A binder to this bacterial DUF6916 domain-containing protein must cover a chemically mixed surface. Exposed β-strands present nonpolar side chains among arginines and polar backbone groups, so burying the former means also accommodating the latter.

The target sequence is: MALSESGDKVLETCTAETFQPLLDDLFTVAAGAGLGVPLRLVQVSRAQGSPAGGRAPFRLLFLGPLAPVLPQRTYPFSHPALEPFSIFIVPLGPSDGGMRYEAVFS

The starting design, a helical minibinder of 82 residues, is: EDKILEFLKFYIKVYRSKKGNKNQISEEAFEELVDFLVKEFGFSPLRASKVVREMLFFDALSGLKDPSKENYKILKFIIENQ

Predicted starting complex, target first:
């Protein structure tokens, strides 16, 4: 299989520009046992100023339901506009009537 | 004696020296950093998580590659403002 090792091209190549057009869209997070949890992309935050070198850092903020809470872990995400990808997210606690999560790309 | 300096050294050891080409910290490294702050600083898990995430972002912008006086001051500022 020529593509067996390239299972997360989105993670390897993504930038803030990958996600900016998807602001306010729902992503489906595979939480195991066939459970899909909807997370809405509510913020794409970029570094101000010039990066020290290499890739520019950015953050994604998601809003999901109050339950279930997704513990911090790497999860498969899907969105119709992207190939399947996995990202590490961290729950931030309840806010705005939902559960917030952050992914830091550094 | 200085827990902030010890944490900075631990951060460099656990994450910075192993970063390579990765776009995100590993689950294991993140958990190790959070656990250090919970255990040694008495932080709640949520506060510890926030400190680590701010450090990761700052490191990507400016570099926290060594335990210099300047990097110590930056870490101290991050910790005190979470």
């Amino acid at each position: 299989m020529a593509l067996s090792e390239s299972g997360d091209k989105v993670l390897e190549t993504c930038t803030a520009e990958t996600f900016q057009p998807l602001l306010d869209d729902l992503f489906t997070v595979a939480a195991g046992a066939g459970l899909g949890v909807p997370l809405r992309l509510v913020q794409v935050s970029r570094a101000q100023g010039s990066p020290a070198g290499g890739r520019a850092p950015f953050r994604l903020l998601f809003l999901g339901p109050l339950a279930p809470v997704l513990p911090q872990r790497t999860y498969p995400f899907s969105h119709p506009a992207l190939e399947p990808f996995s990202i590490f997210i961290v729950p931030l606690g309840p806010s705005d009537g939902g559960m917030r999560y952050e992914a830091v790309f550094s | 004696e200085d827990k902030i300096l010890e944490f900075l050294k631990f951060y460099i050891k656990v994450y910075r020296s192993k970063k390579g080409n990765k776009n995100q910290i590993s689950e294991e490294a993140f958990e190790e950093l959070v656990d250090f702050l919970v255990k040694e600083f008495g932080f709640s898990p949520l506060r510890a998580s926030k400190v680590v995430r701010e450090m990761l972002f700052f490191d990507a912008l400016s570099g926290l590659k060594d335990p210099s006086k300047e990097n110590y001051k930056i870490l101290k500022f991050i910790i005190e403002n979470q």

The binder's first helix and the following loop meet the target around Leu11, Arg55 and the terminal Ser106. Its second helix lies against target Phe88, and its third reaches target Pro57, Arg59 and Val104. Each design below mutates the template, the best binder found up to that point. All structures and effects come from computational prediction of the interface, and none has been confirmed by experiment.

## Tyr15Asn + Asn23Gln

Tyr15Asn + Asn23Gln is predicted to be deleterious, and the starting design remains the template. In the first helix, Tyr15 hydrogen-bonds to target Ser106, a contact the shorter asparagine does not keep. In the loop, Gln23 preserves the interactions of Asn23 and adds hydrogen bonds to target Arg55 and the Cys14 backbone. These additions do not yield a net gain, although the cost could lie at either position.

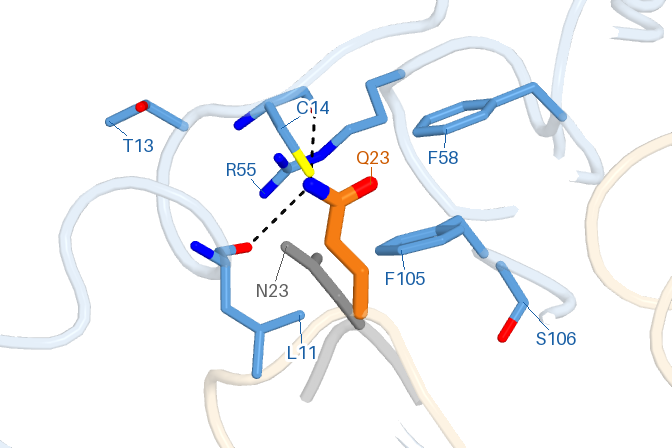
Asn23Gln near target Leu11, Cys14, Arg55 and Ser106, with the old side chain in gray, the new one in orange and target residues in blue. These views use one predicted model apiece and draw its polar contacts as dashes; the text follows the consensus of the predictions, so the two can differ.

## Ala60Gly + Ser62Ile

A predicted gain follows from Ala60Gly + Ser62Ile, which becomes the template. Both mutations lie in the loop after the third helix. Ala60 packs against target Pro57 and Ser106, whereas glycine only grazes them, and Ile62 gives up the marginal contact of serine with target Ala52. The contacts therefore do not explain the gain, though glycine may let the loop adopt a more comfortable conformation.

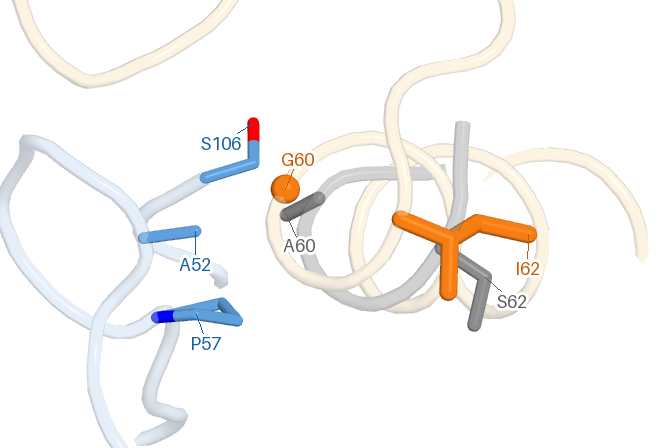
Ala60Gly + Ser62Ile with target Ala52, Pro57 and Ser106.

## Gln24Leu + Glu27Gln

Gln24Leu + Glu27Gln is predicted to weaken binding and is not retained. Gln24, in the first loop, packs against target Ile87, Phe88 and Phe105 while hydrogen-bonding to the backbone of Phe88 and Val104. Leucine keeps some of the packing but loses Phe105 and cannot form the hydrogen bonds. In the second helix, Gln27 packs on target Arg73 and Phe88 as glutamate does. The missing amide at position 24 is the likelier cause, although removing a negative charge near Arg73 may contribute.

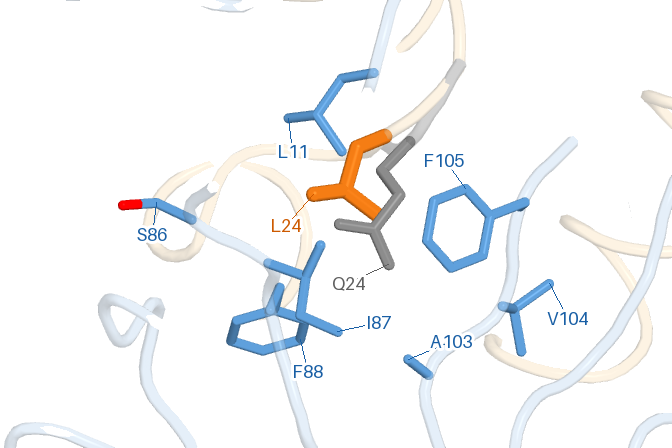
Gln24Leu among target Ile87, Phe88, Val104 and Phe105.

## Arg16Lys + Ile78Phe

Arg16Lys + Ile78Phe is predicted to be neutral, leaving the template unchanged. These positions, in the first and fourth helices, make no persistent target contact before or after mutation. Elsewhere, binder Leu56 gains a backbone hydrogen bond to target Ser106 while binder Lys19 approaches the like-charged target Arg55, with no evident net effect.

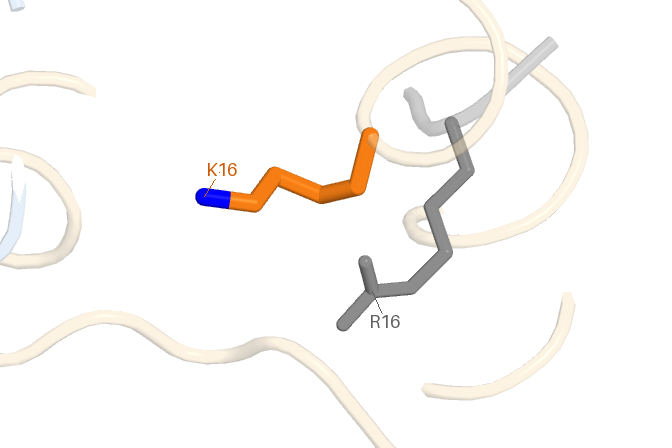
Arg16Lys, with no target residue close enough to be drawn.

## Glu31Asn + Gly60Arg

A large predicted loss accompanies Glu31Asn + Gly60Arg, and the pair is discarded. In the second helix, Asn31 turns a glancing contact with target Gln72 into a hydrogen bond. Arg60 packs on target Pro57 and Ser106 and hydrogen-bonds to the Arg55 backbone, but it also brings its positive charge close to that arginine. Binder Asn23 meanwhile loses its packing on the same residue. Repulsion and crowding around target Arg55 offer a plausible explanation.

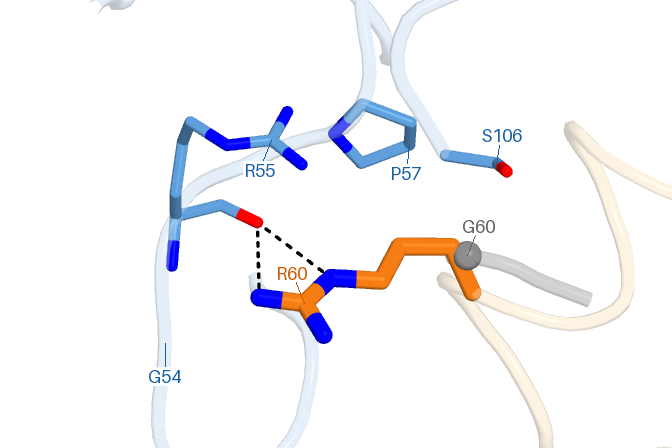
Gly60Arg beside target Arg55, Pro57 and Ser106.

## Asn23Gln + Phe30Ile

Asn23Gln + Phe30Ile is predicted to be strongly deleterious and is set aside. The mutant cannot be placed reliably on the target, so its contacts are unknown. In the template, Asn23 engages target Leu11, Arg55 and Ser106, and Phe30 of the second helix packs against target Gln72, Phe88 and Val90. Because Gln23 was compatible with a defined interface earlier, suspicion falls on the smaller, β-branched isoleucine, which may not fill the space of the aromatic ring.

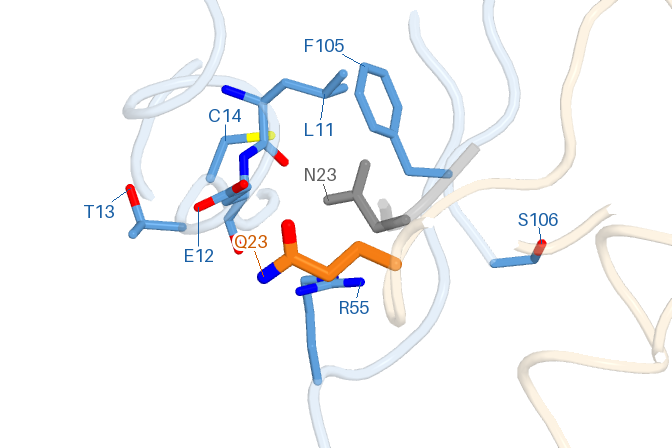
Asn23Gln near target Leu11, Arg55 and Ser106, with the variant laid onto the earlier design's pose.

## Lys22Gln + Gln24Ala

Lys22Gln + Gln24Ala is predicted to weaken binding greatly, so the template stands. Lys22 has no lasting target contact, and its replacement merely brushes target Glu12. Ala24, however, loses all the packing and hydrogen bonding of glutamine, for which a new backbone bond from binder Leu56 to target Ser106 does not compensate. Together with the leucine mutant, this suggests that position 24 needs both length and a polar tip.

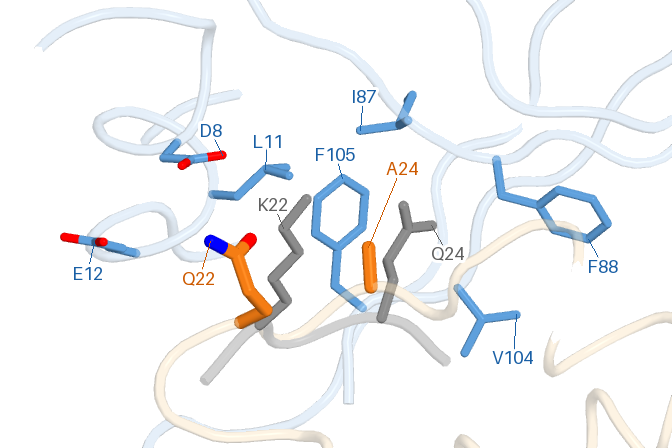
Lys22Gln + Gln24Ala with target Glu12, Ile87, Phe88, Val104 and Phe105.

## Asn23Pro + Leu75Ala

Asn23Pro + Leu75Ala is predicted to be beneficial and is adopted as the template. Proline gives up the hydrogen bond to the target Leu11 backbone and the packing on Arg55. It packs on Leu11 instead and preserves the backbone hydrogen bond with target Ser106, which binder Leu56 now also engages. The ring may preorganize the loop that carries binder Gln24. Position 75, in the fourth helix, contacts the target in neither form, but an indirect contribution cannot be excluded.

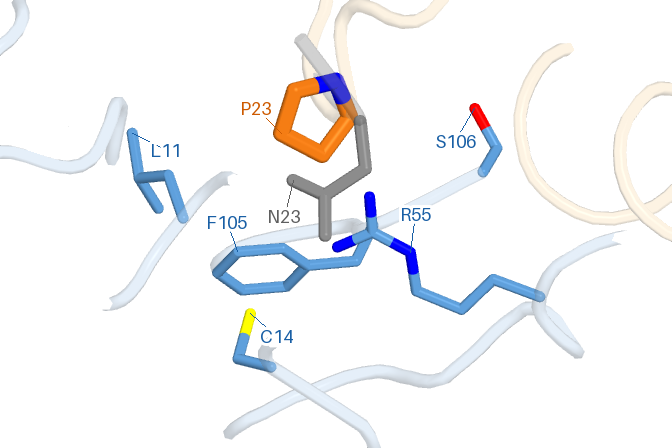
Asn23Pro near target Leu11, Arg55, Phe105 and Ser106.

## Pro23His + Glu27Tyr

Pro23His + Glu27Tyr gives a predicted loss and is not carried forward. Histidine contacts the target more extensively than proline, adding packing on Cys14, Arg55 and Phe105 and hydrogen bonds to Arg55 and the Leu11 backbone. Tyr27 keeps target Phe88 but loses the packing of glutamate on Arg73 and its hydrogen bond to the Thr74 backbone. Nearby contacts also shift: binder Tyr15 and Lys19 release target Ser106, and binder Gln24 leaves target Phe105. Gains around one residue thus appear to be outweighed by losses around others.

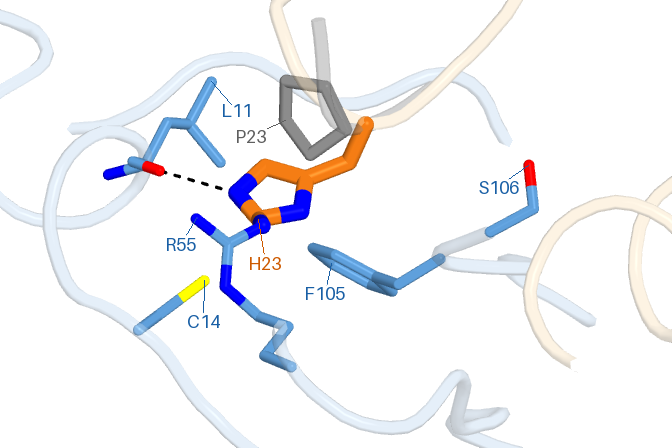
Pro23His with target Leu11, Cys14, Arg55, Phe105 and Ser106.

## Phe58Glu + Asp59Leu

The predicted effect of Phe58Glu + Asp59Leu is neutral, and the template is kept. Neither of these third-helix positions contacts the target persistently, whichever side chain it carries. Neighbouring binder Phe57 gains packing on target Ser45 and Arg46, while binder Ile25, Leu56 and Leu61 lose contacts with target Phe88, Ser106 and Ala47, respectively. These changes may roughly cancel.

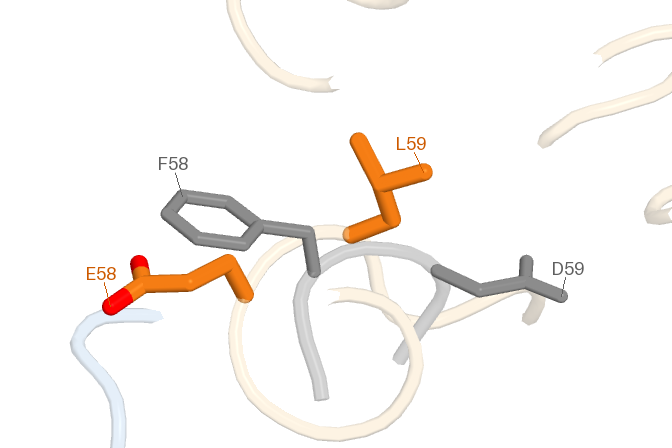
Phe58Glu + Asp59Leu, with no target residue near enough to be drawn.

## Glu27Tyr + Phe57Trp

Glu27Tyr + Phe57Trp is predicted to be deleterious and is dropped. In the third helix, tryptophan preserves the packing of phenylalanine on target Pro57, Phe58 and Arg59 and extends it to Arg46. Tyr27 again loses target Arg73 and Thr74. Both designs containing this tyrosine fare worse, which suggests that the site prefers a flexible hydrogen-bond acceptor and leaves the merit of tryptophan unresolved.

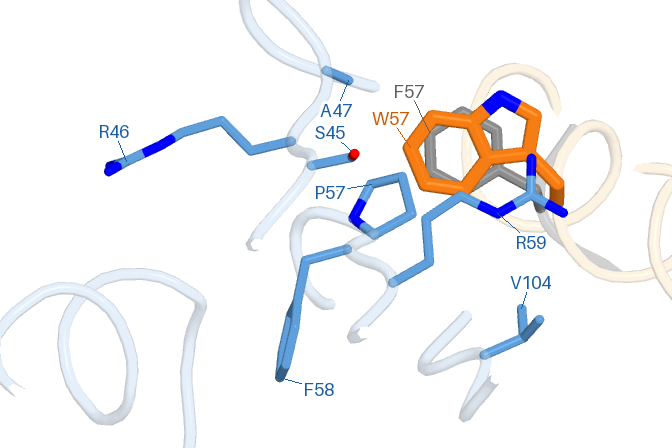
Phe57Trp against target Arg46, Pro57, Phe58 and Arg59.

## Lys19Glu + Leu61Ile

Lys19Glu + Leu61Ile leaves predicted binding essentially unchanged and does not replace the template. Glu19, in the first helix, loses the hydrogen bond of lysine to the target Ser106 backbone, and binder Leu56 also releases Ser106. Ile61 retains the loop's nonpolar packing on target Ala47 and Pro57 and adds a backbone hydrogen bond with Ala52. Either the lost bonds matter little or the new one offsets them.

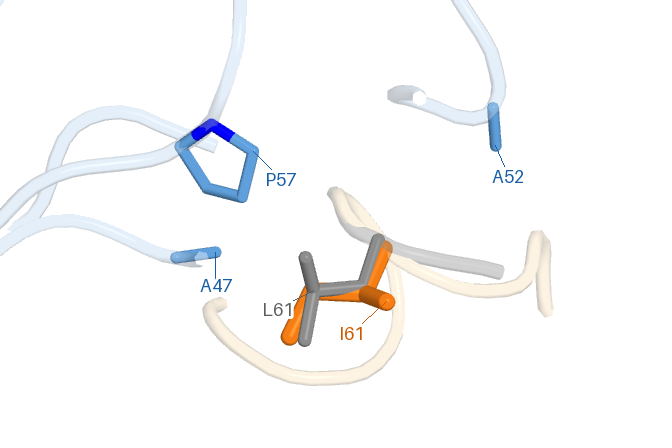
Leu61Ile beside target Ala47, Ala52 and Pro57.

## Pro23Asn + Leu61Asp

With Pro23Asn + Leu61Asp, binding is predicted to weaken, and the template is retained. Asn23 hydrogen-bonds to target Arg55 and the Leu11 backbone and packs on Arg55 and Phe105, but sacrifices the rigidity of proline and its packing on Leu11. Asp61 keeps target Ala47 and exchanges Pro57 for Gly49. A looser loop and a carboxylate against a nonpolar surface are both plausible costs.

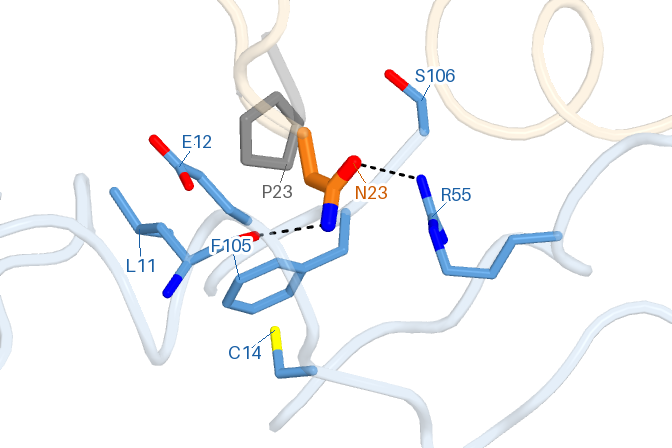
Pro23Asn near target Leu11, Arg55, Phe105 and Ser106.

## Glu31Asn + Asp59Leu

Glu31Asn + Asp59Leu is predicted to strengthen binding and becomes the template. Asn31 hydrogen-bonds to target Gln72, which glutamate only skims. Leu59 makes no steady contact, but binder Phe57 again extends to target Ser45 and Arg46. The gain comes despite binder Tyr15 and Leu56 releasing target Ser106, and binder Ile25 leaving target Phe88. Since Asp59Leu was neutral alongside Phe58Glu, either the amide pairing adds something or Glu58 masked a benefit. The result also points to Arg60 as the main liability in the earlier design containing Asn31.

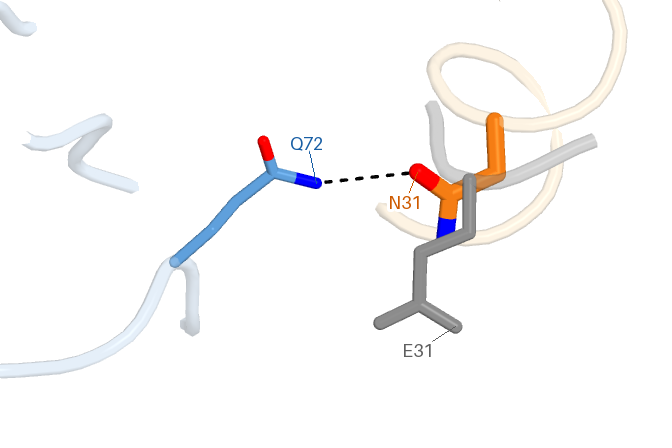
Glu31Asn beside target Gln72.

## Leu61Asn + Asn71Tyr

A predicted loss results from Leu61Asn + Asn71Tyr, so neither mutation is kept. In this template Leu61 no longer holds a steady target contact, and asparagine only grazes target Ala52. Tyr71, in the fourth helix, gains packing on target Pro51 where asparagine had none. These contacts do not account for the loss.

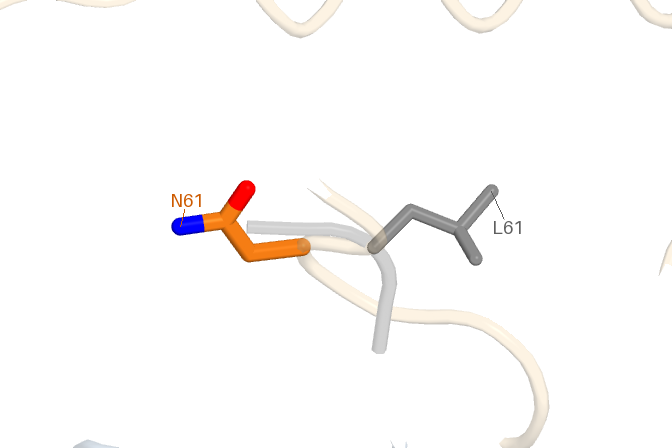
Leu61Asn, with no target residue within drawing range.

## Tyr15Gln + Leu61Asn

Tyr15Gln + Leu61Asn is predicted to be neutral, and the template stays in place. Gln15 hydrogen-bonds to target Ser106, which tyrosine now scarcely reaches, and Asn61 lightly touches target Ala52 and Ser106. Binder Lys18 replaces Lys19 at the Ser106 backbone, while binder Asn21 and Glu27 gain contacts with target Arg55 and Thr74, respectively. Asn61 thus appears tolerable, implicating Tyr71 in the preceding loss unless Gln15 compensates here.

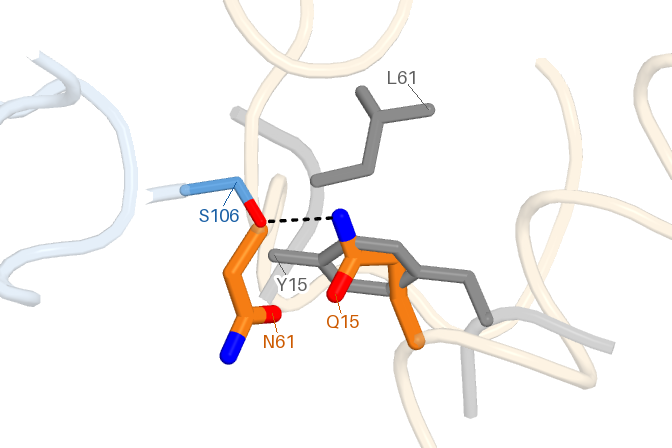
Tyr15Gln + Leu61Asn with target Ser106.

## The resulting binder and the preferences of the site

The best design overall carries Asn23Pro + Glu31Asn + Asp59Leu + Ala60Gly + Ser62Ile + Leu75Ala. It is predicted to bind far better than the starting design, with a confidently modelled interface.

Its sequence is: EDKILEFLKFYIKVYRSKKGNKPQISEEAFNELVDFLVKEFGFSPLRASKVVREMLFFLGLIGLKDPSKENYKIAKFIIENQ

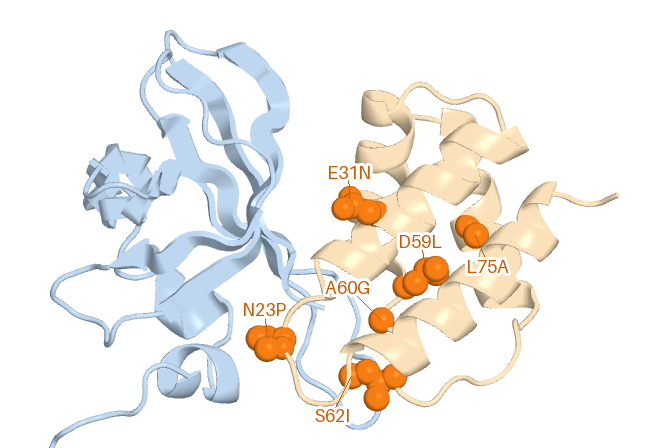
The whole final complex, with the target in pale blue, the binder in pale orange and side chains that differ from the start as orange spheres.

Because the mutations come in pairs, preferences at single positions remain inferences. The predictions favor glutamine at binder position 24, packing on target Ile87, Phe88 and Phe105 while satisfying the backbone of Phe88 and Val104, preceded by a proline against target Leu11. Along the second helix they favor glutamate at 27 for target Arg73 and Thr74, an aromatic ring at 30 for target Phe88 and Val90, and a small amide at 31 for target Gln72.

On the third helix, binder Phe57 covers target Ser45 to Ala47 and Pro57 to Arg59. Binder Arg53 and Glu54 form salt bridges with target Glu102 and Arg59, respectively, although neither is tested by mutation. Side-chain hydrogen bonds from the first helix to target Ser106 appear more negotiable.

The predictions disfavor a short or purely nonpolar residue at binder position 24, tyrosine at 27, isoleucine at 30 and probably aspartate at 61. At position 60, beside target Arg55, they favor glycine over a bulky cation. Extra polar contacts at position 23 bring no net predicted gain in these designs, and are best not pursued at the expense of the proline.